Interviewer: How does a small protein cover exposed leucines and methionines while satisfying the charged side chains around them? That is the problem at this site on ZapA, a cell division protein from unclassified Rhodobacterales.

The target sequence is: MSQVTIKIGGRSFDVVCQEGEENYLKTAASMLDEEAQKLESAGARITESRMLLMAGLLLADRTAASEEKLSKRNDASYSEAPDSEISKHNSILDTKLKAAELEISNLKSQISNQHISSDKDTDNNQINLETVQLEIDEAKATISFMLNKVKSLV

The starting binder, a three-helix miniprotein of 69 residues, is: SRLAAIISLIRSLARRAPNPRARRLLQILDIFVEDIEERRRAAGDDDDEEEEEEVEAVARMFNIMLSSQ

Predicted starting complex, target first:
């Protein structure tokens, strides 16, 4: 029996294996570590168990996507989803984005109407409105970025 | 809160995005989101600066995962 030390996401693990299987195990660990290093590059704190789970699922997703591409090539010229299907999905996402923007705008108007009718705390209310507006604008920017990324994957 | 809104969006997209791979990747991202929620419950933290850092980490993680096509 042999013992191999593998590194995944900057963490070391000792694994017992049969002699002759060390290189296979290190190769598999390197594939998992590749995904784990992407997670580390986000600079996020994450528990070890969740880091390993995410890295494993990302590797599995990459493997499944690769197997699906090979199957499509073997089927030769079978069409992917038509452009009209992709356009319909993008239109649905655009409608949901507009609905979310309208909901945010309605909440902003409700806050303004409450504060505008108050006389005594106008300066504090205006500062509070500007702070809420900044938070709303930052949330909209983050949401728009995420929605555009999802659309680009279609 | 901004973090709560972004978490809600991620979970909505994980159910509704038309691309199946995007849905799977967003479900994987939810593991990271759950780790954030667990830390915040344990710490009881309402610091706006820490929340902003967590929002930025979620956005970076989202970009890394969904750009690795």

Designer: Every structure and effect we discuss is computed, and none rests on a binding measurement. Each mutant is compared with the working design, the best one so far.

Interviewer: Binder A57, in helix 3, only grazes target A44. What does A57S do?

Designer: The predicted effect is negative. Serine hydrogen-bonds to the backbone of target A42, but that may not repay the cost of stripping water from its hydroxyl. Alanine stays.

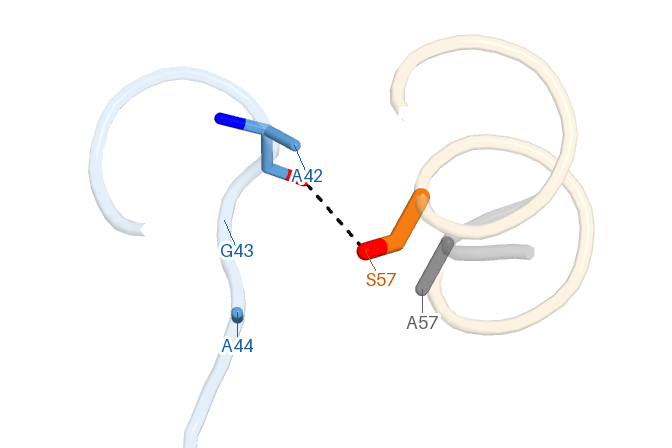
A57S beside target A42, G43 and A44, with the old side chain gray, the new one orange and target residues blue. The close-ups each come from a single predicted structure, whose polar contacts are dashed; the text goes by what most predictions agree on, which may be fewer bonds.

Interviewer: Binder A59, also in helix 3, has no steady target contact. What about A59L?

Designer: This mutant is a better predicted binder and becomes the working design. Leucine reaches target T142 and M146, probably burying surface that alanine leaves open. Binder N63 also gains a hydrogen bond to target K149.

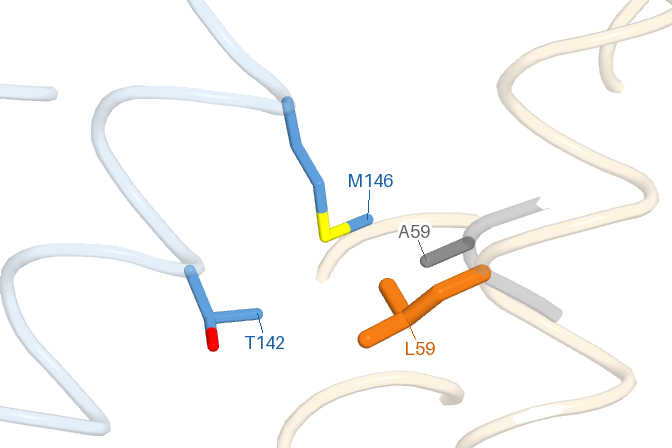
A59L with target T142 and M146.

Interviewer: In helix 2, binder D35 lies against target I46 and R50, forming a salt bridge with the arginine. How does D35F fare?

Designer: The predicted effect is about neutral, so aspartate stays. Phenylalanine rests on target R50 and M54, and that nonpolar contact may offset the lost salt bridge.

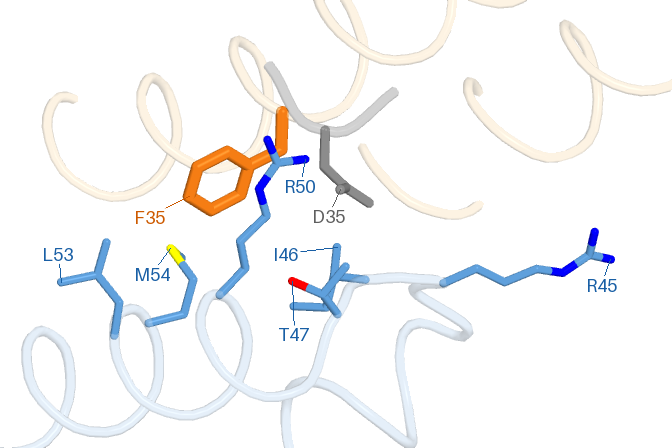
D35F among target I46, T47, R50 and M54.

Interviewer: Its neighbor I36 has no regular partner on the target. And I36Y?

Designer: That substitution is computed to be strongly unfavorable. The binder can no longer be placed reliably on the target, and interface contacts don't explain why.

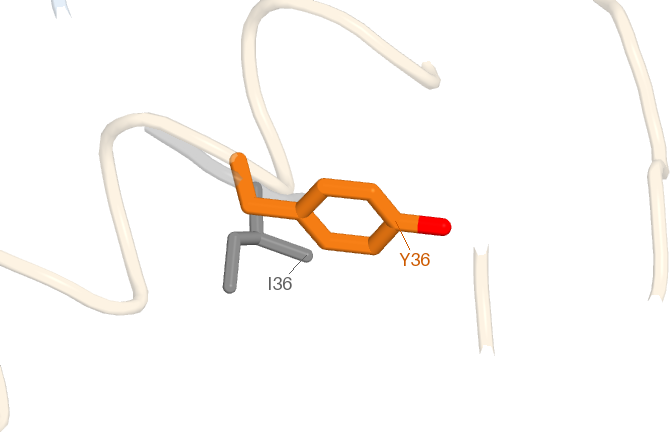
I36Y, with no target residue near enough to be drawn.

Interviewer: Binder I31, in helix 2, nestles against target R50, L53 and M54. What happens with I31E?

Designer: It is a much poorer predicted binder. Glutamate forms a salt bridge with target R50 and still meets M54, but leaves L53. A charge pair seems a poor exchange for hydrophobic packing here.

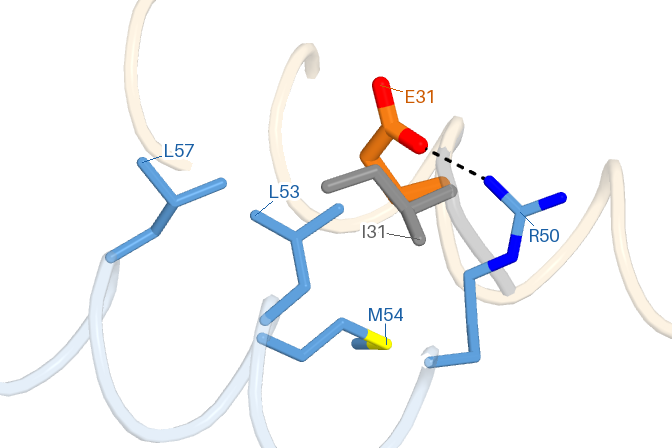
I31E with target R50, L53, M54 and L57.

Interviewer: Binder F62, in helix 3, sits against target F145, M146 and K149. What does F62G do?

Designer: The predicted effect is strongly negative. Glycine holds no lasting contact, the binder shifts, and its I6 and L13 lose target contacts too. The ring probably helps seat helix 1 as well as its own helix.

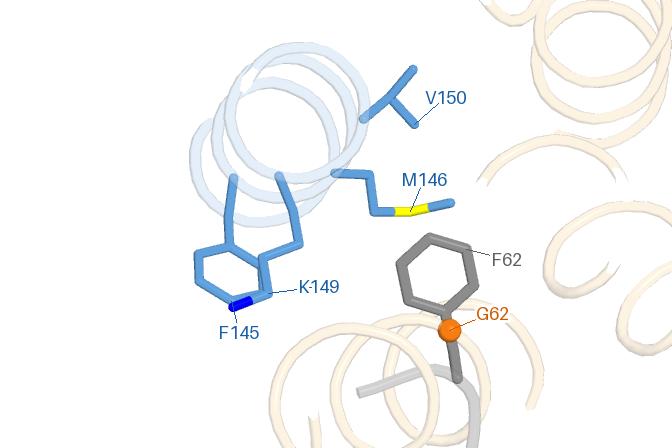
F62G with target F145, M146, K149 and V150.

Interviewer: Binder E52, earlier in helix 3, makes no consistent contact with the target. What about E52M?

Designer: It is computed to be highly unfavorable. Methionine touches target V154, but with the binder docked differently. Exposing a new hydrophobic side chain may encourage a competing arrangement.

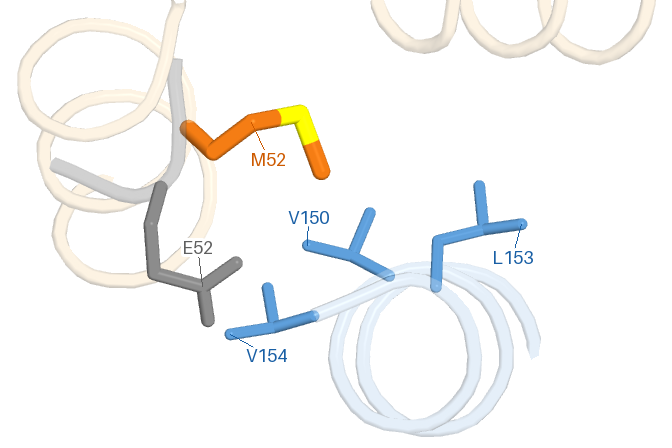
E52M near target V150, L153 and V154, with the old binder laid onto the new pose.

Interviewer: Binder L26, in helix 2, just brushes target V150. How does L26E come out?

Designer: As a far poorer predicted binder, with no dependable docking. So light a contact hardly explains that. Leucine may instead support the binder's own core, where a charge would be costly.

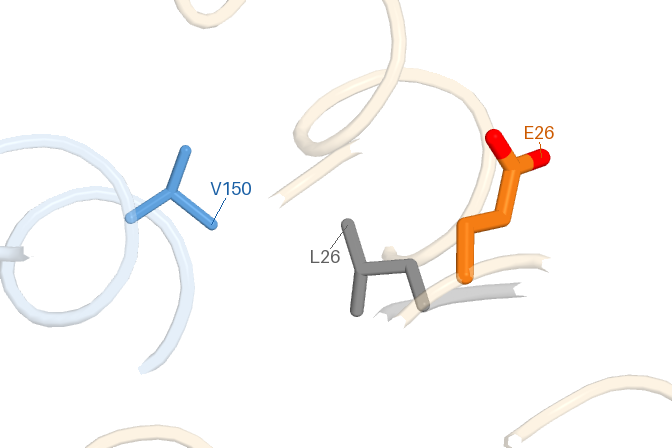
L26E near target V150, with the mutant laid onto the earlier design's pose.

Interviewer: Binder R60, in helix 3, leans on target A42 and hydrogen-bonds to its backbone. And R60E?

Designer: The predicted effect is large and negative, and no clear binding mode emerges. Glutamate cannot donate a hydrogen bond to a backbone carbonyl, which may matter alongside the reversed charge.

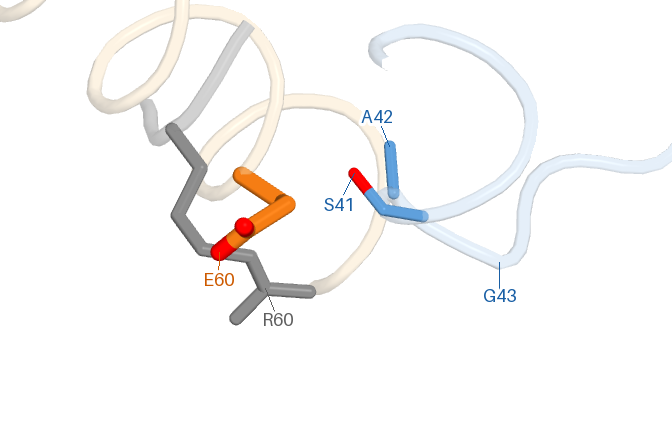
R60E beside target S41, A42 and G43.

Interviewer: Binder F32, in helix 2, covers target A44, I46 and M54. What does F32L do?

Designer: It is computed to be favorable and joins A59L in the working design. Leucine keeps the same partners, while binder D35 gains hydrogen bonds to the side chain and backbone of target T47, and binder A57 settles onto target A44. The smaller residue may allow a closer fit there, although binder R24 loses its salt bridge to target D61.

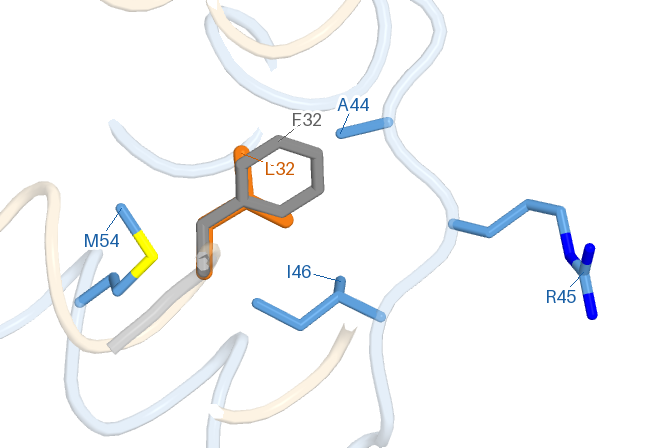
F32L with target A44, I46 and M54.

Interviewer: In helix 1, binder R2 lies along target E138 and forms a salt bridge with it. What about R2A?

Designer: This mutant is a much poorer predicted binder, and its placement becomes uncertain. Alanine has neither the reach nor the charge for a pairing that may pin this end of the helix.

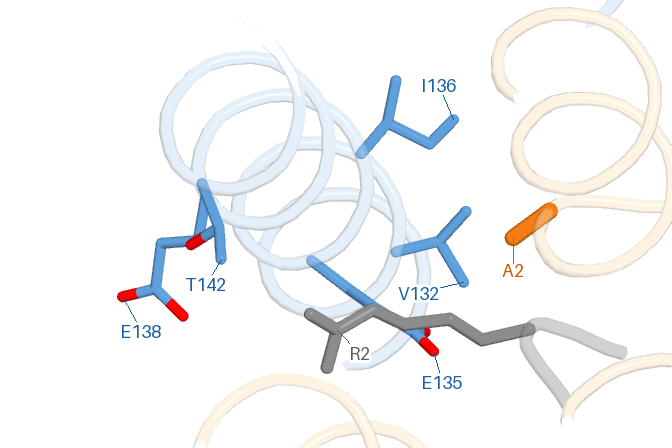
R2A with target E135, E138 and T142.

Interviewer: Binder I36 still has no steady target partner. What does I36Y do with L32 present?

Designer: The predicted effect is negative. Tyrosine hydrogen-bonds to the backbone of target R45, but binder D35 loses its bonds to target T47. In both backgrounds, the bulky ring may disturb how this end of helix 2 sits.

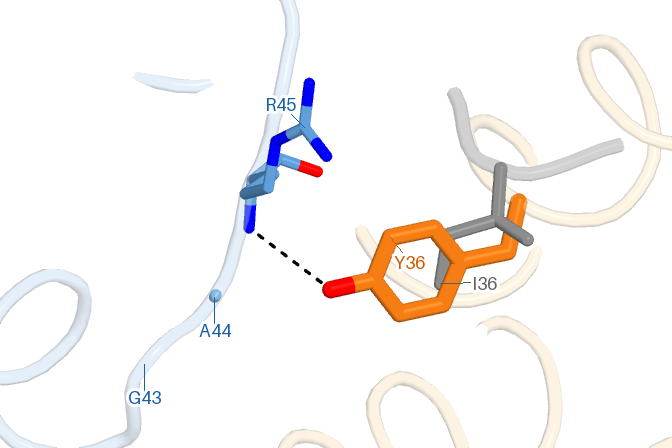
I36Y beside target G43, A44 and R45.

Interviewer: Binder L9, in helix 1, touches target I143 and M146. How does L9R fare?

Designer: It is computed to be very unfavorable, leaving no trustworthy model of the complex. That hydrophobic patch probably cannot accommodate a buried charge.

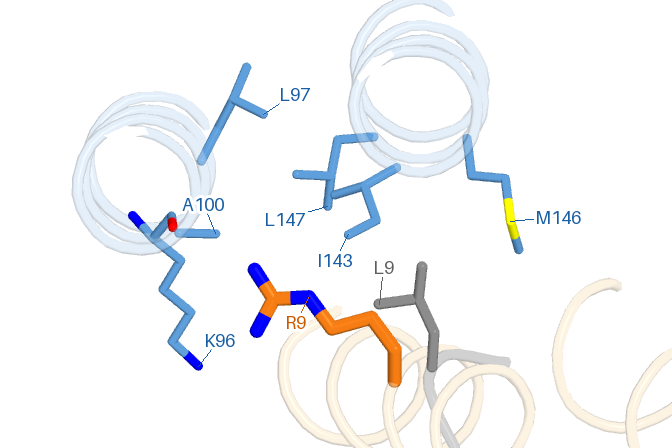
L9R near target K96, I143 and M146, with the mutant laid onto the earlier design's pose.

Interviewer: Binder D35 now hydrogen-bonds to target T47, besides touching I46 and pairing with R50. What does D35F do here?

Designer: Here the predicted effect is strongly negative, and the binder finds no convincing position. The substitution was neutral in a working design that lacked the T47 bonds, so their loss may be the difference. A position's tolerance can depend on its neighbors.

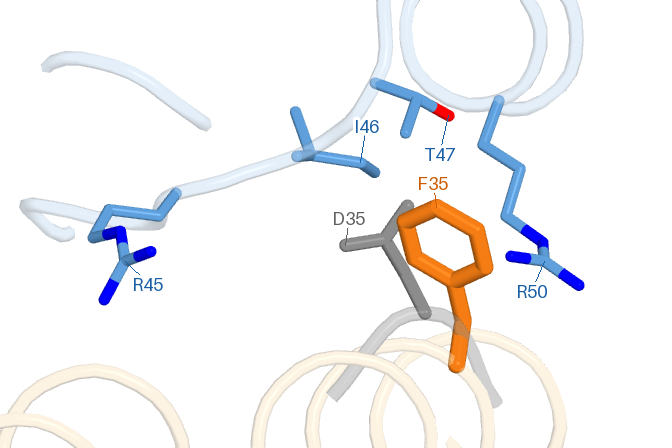
D35F near target I46, T47 and R50, with the mutant laid onto the earlier design's pose.

Interviewer: And D35E, starting from those same contacts?

Designer: The predicted effect is roughly nil, and aspartate stays. Glutamate keeps the salt bridge to target R50, the I46 contact and the bond to the T47 side chain, though not to its backbone. The carboxylate apparently preserves most of what matters.

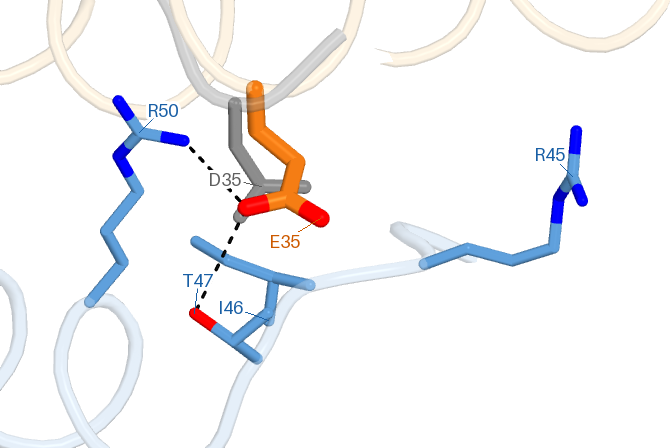
D35E with target I46, T47 and R50.

Interviewer: Back at binder R2, paired with target E138, what does R2S do?

Designer: It gives a far poorer predicted binder with no well-defined placement. Serine is polar, but short and uncharged like alanine, which suggests that arginine's charge or length is needed.

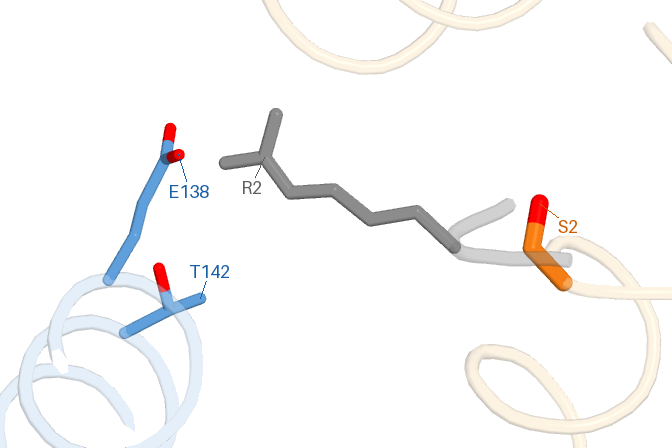
R2S near target E138 and T142, with the mutant laid onto the earlier design's pose.

Interviewer: Binder L25, in helix 2, contacts target D61 and L153. What about L25M?

Designer: That substitution is computed to be unfavorable. Methionine keeps target D61 but trades L153 for L58, while binder R24 regains its salt bridge to D61. Branched leucine may fit this space better than a flexible chain.

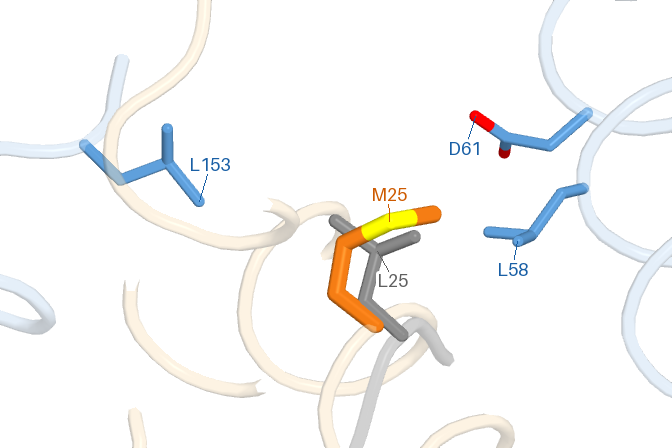
L25M with target L58, D61 and L153.

Interviewer: Which design comes out best overall?

Designer: The one carrying A59L and F32L, a far better predicted binder than the start.

Its sequence is: SRLAAIISLIRSLARRAPNPRARRLLQILDILVEDIEERRRAAGDDDDEEEEEEVEAVLRMFNIMLSSQ

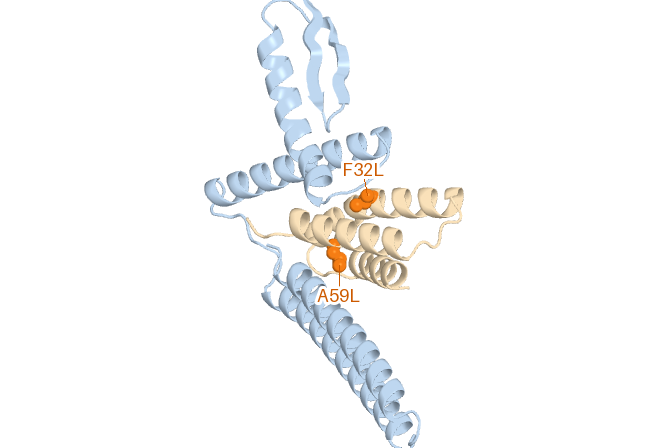
The whole final complex, with the target pale blue, the binder pale orange and the side chains from F32L and A59L as orange spheres.

Interviewer: So what does this target want from a binder?

Designer: The predictions favor hydrophobic side chains on two patches. Binder L9, L59 and the large F62 cover the target helix from T142 to K149. Binder I31 and L32 cover the region around target I46 and M54. Size needs matching to each spot: leucine is preferred to alanine at binder position 59, to phenylalanine at 32 and to methionine at 25.

Around those patches, they favor arginine at binder position 2 for target E138, arginine at 60 for the backbone of target A42, and, with L32 present, aspartate or glutamate at 35 for target T47 and R50.

They disfavor burying charge at binder positions 9 and 31, and adding hydroxyls at 36 and 57, even where a new salt bridge or hydrogen bond appears. They also favor keeping binder L26, I36 and E52, so a residue with little target contact is not necessarily free to change.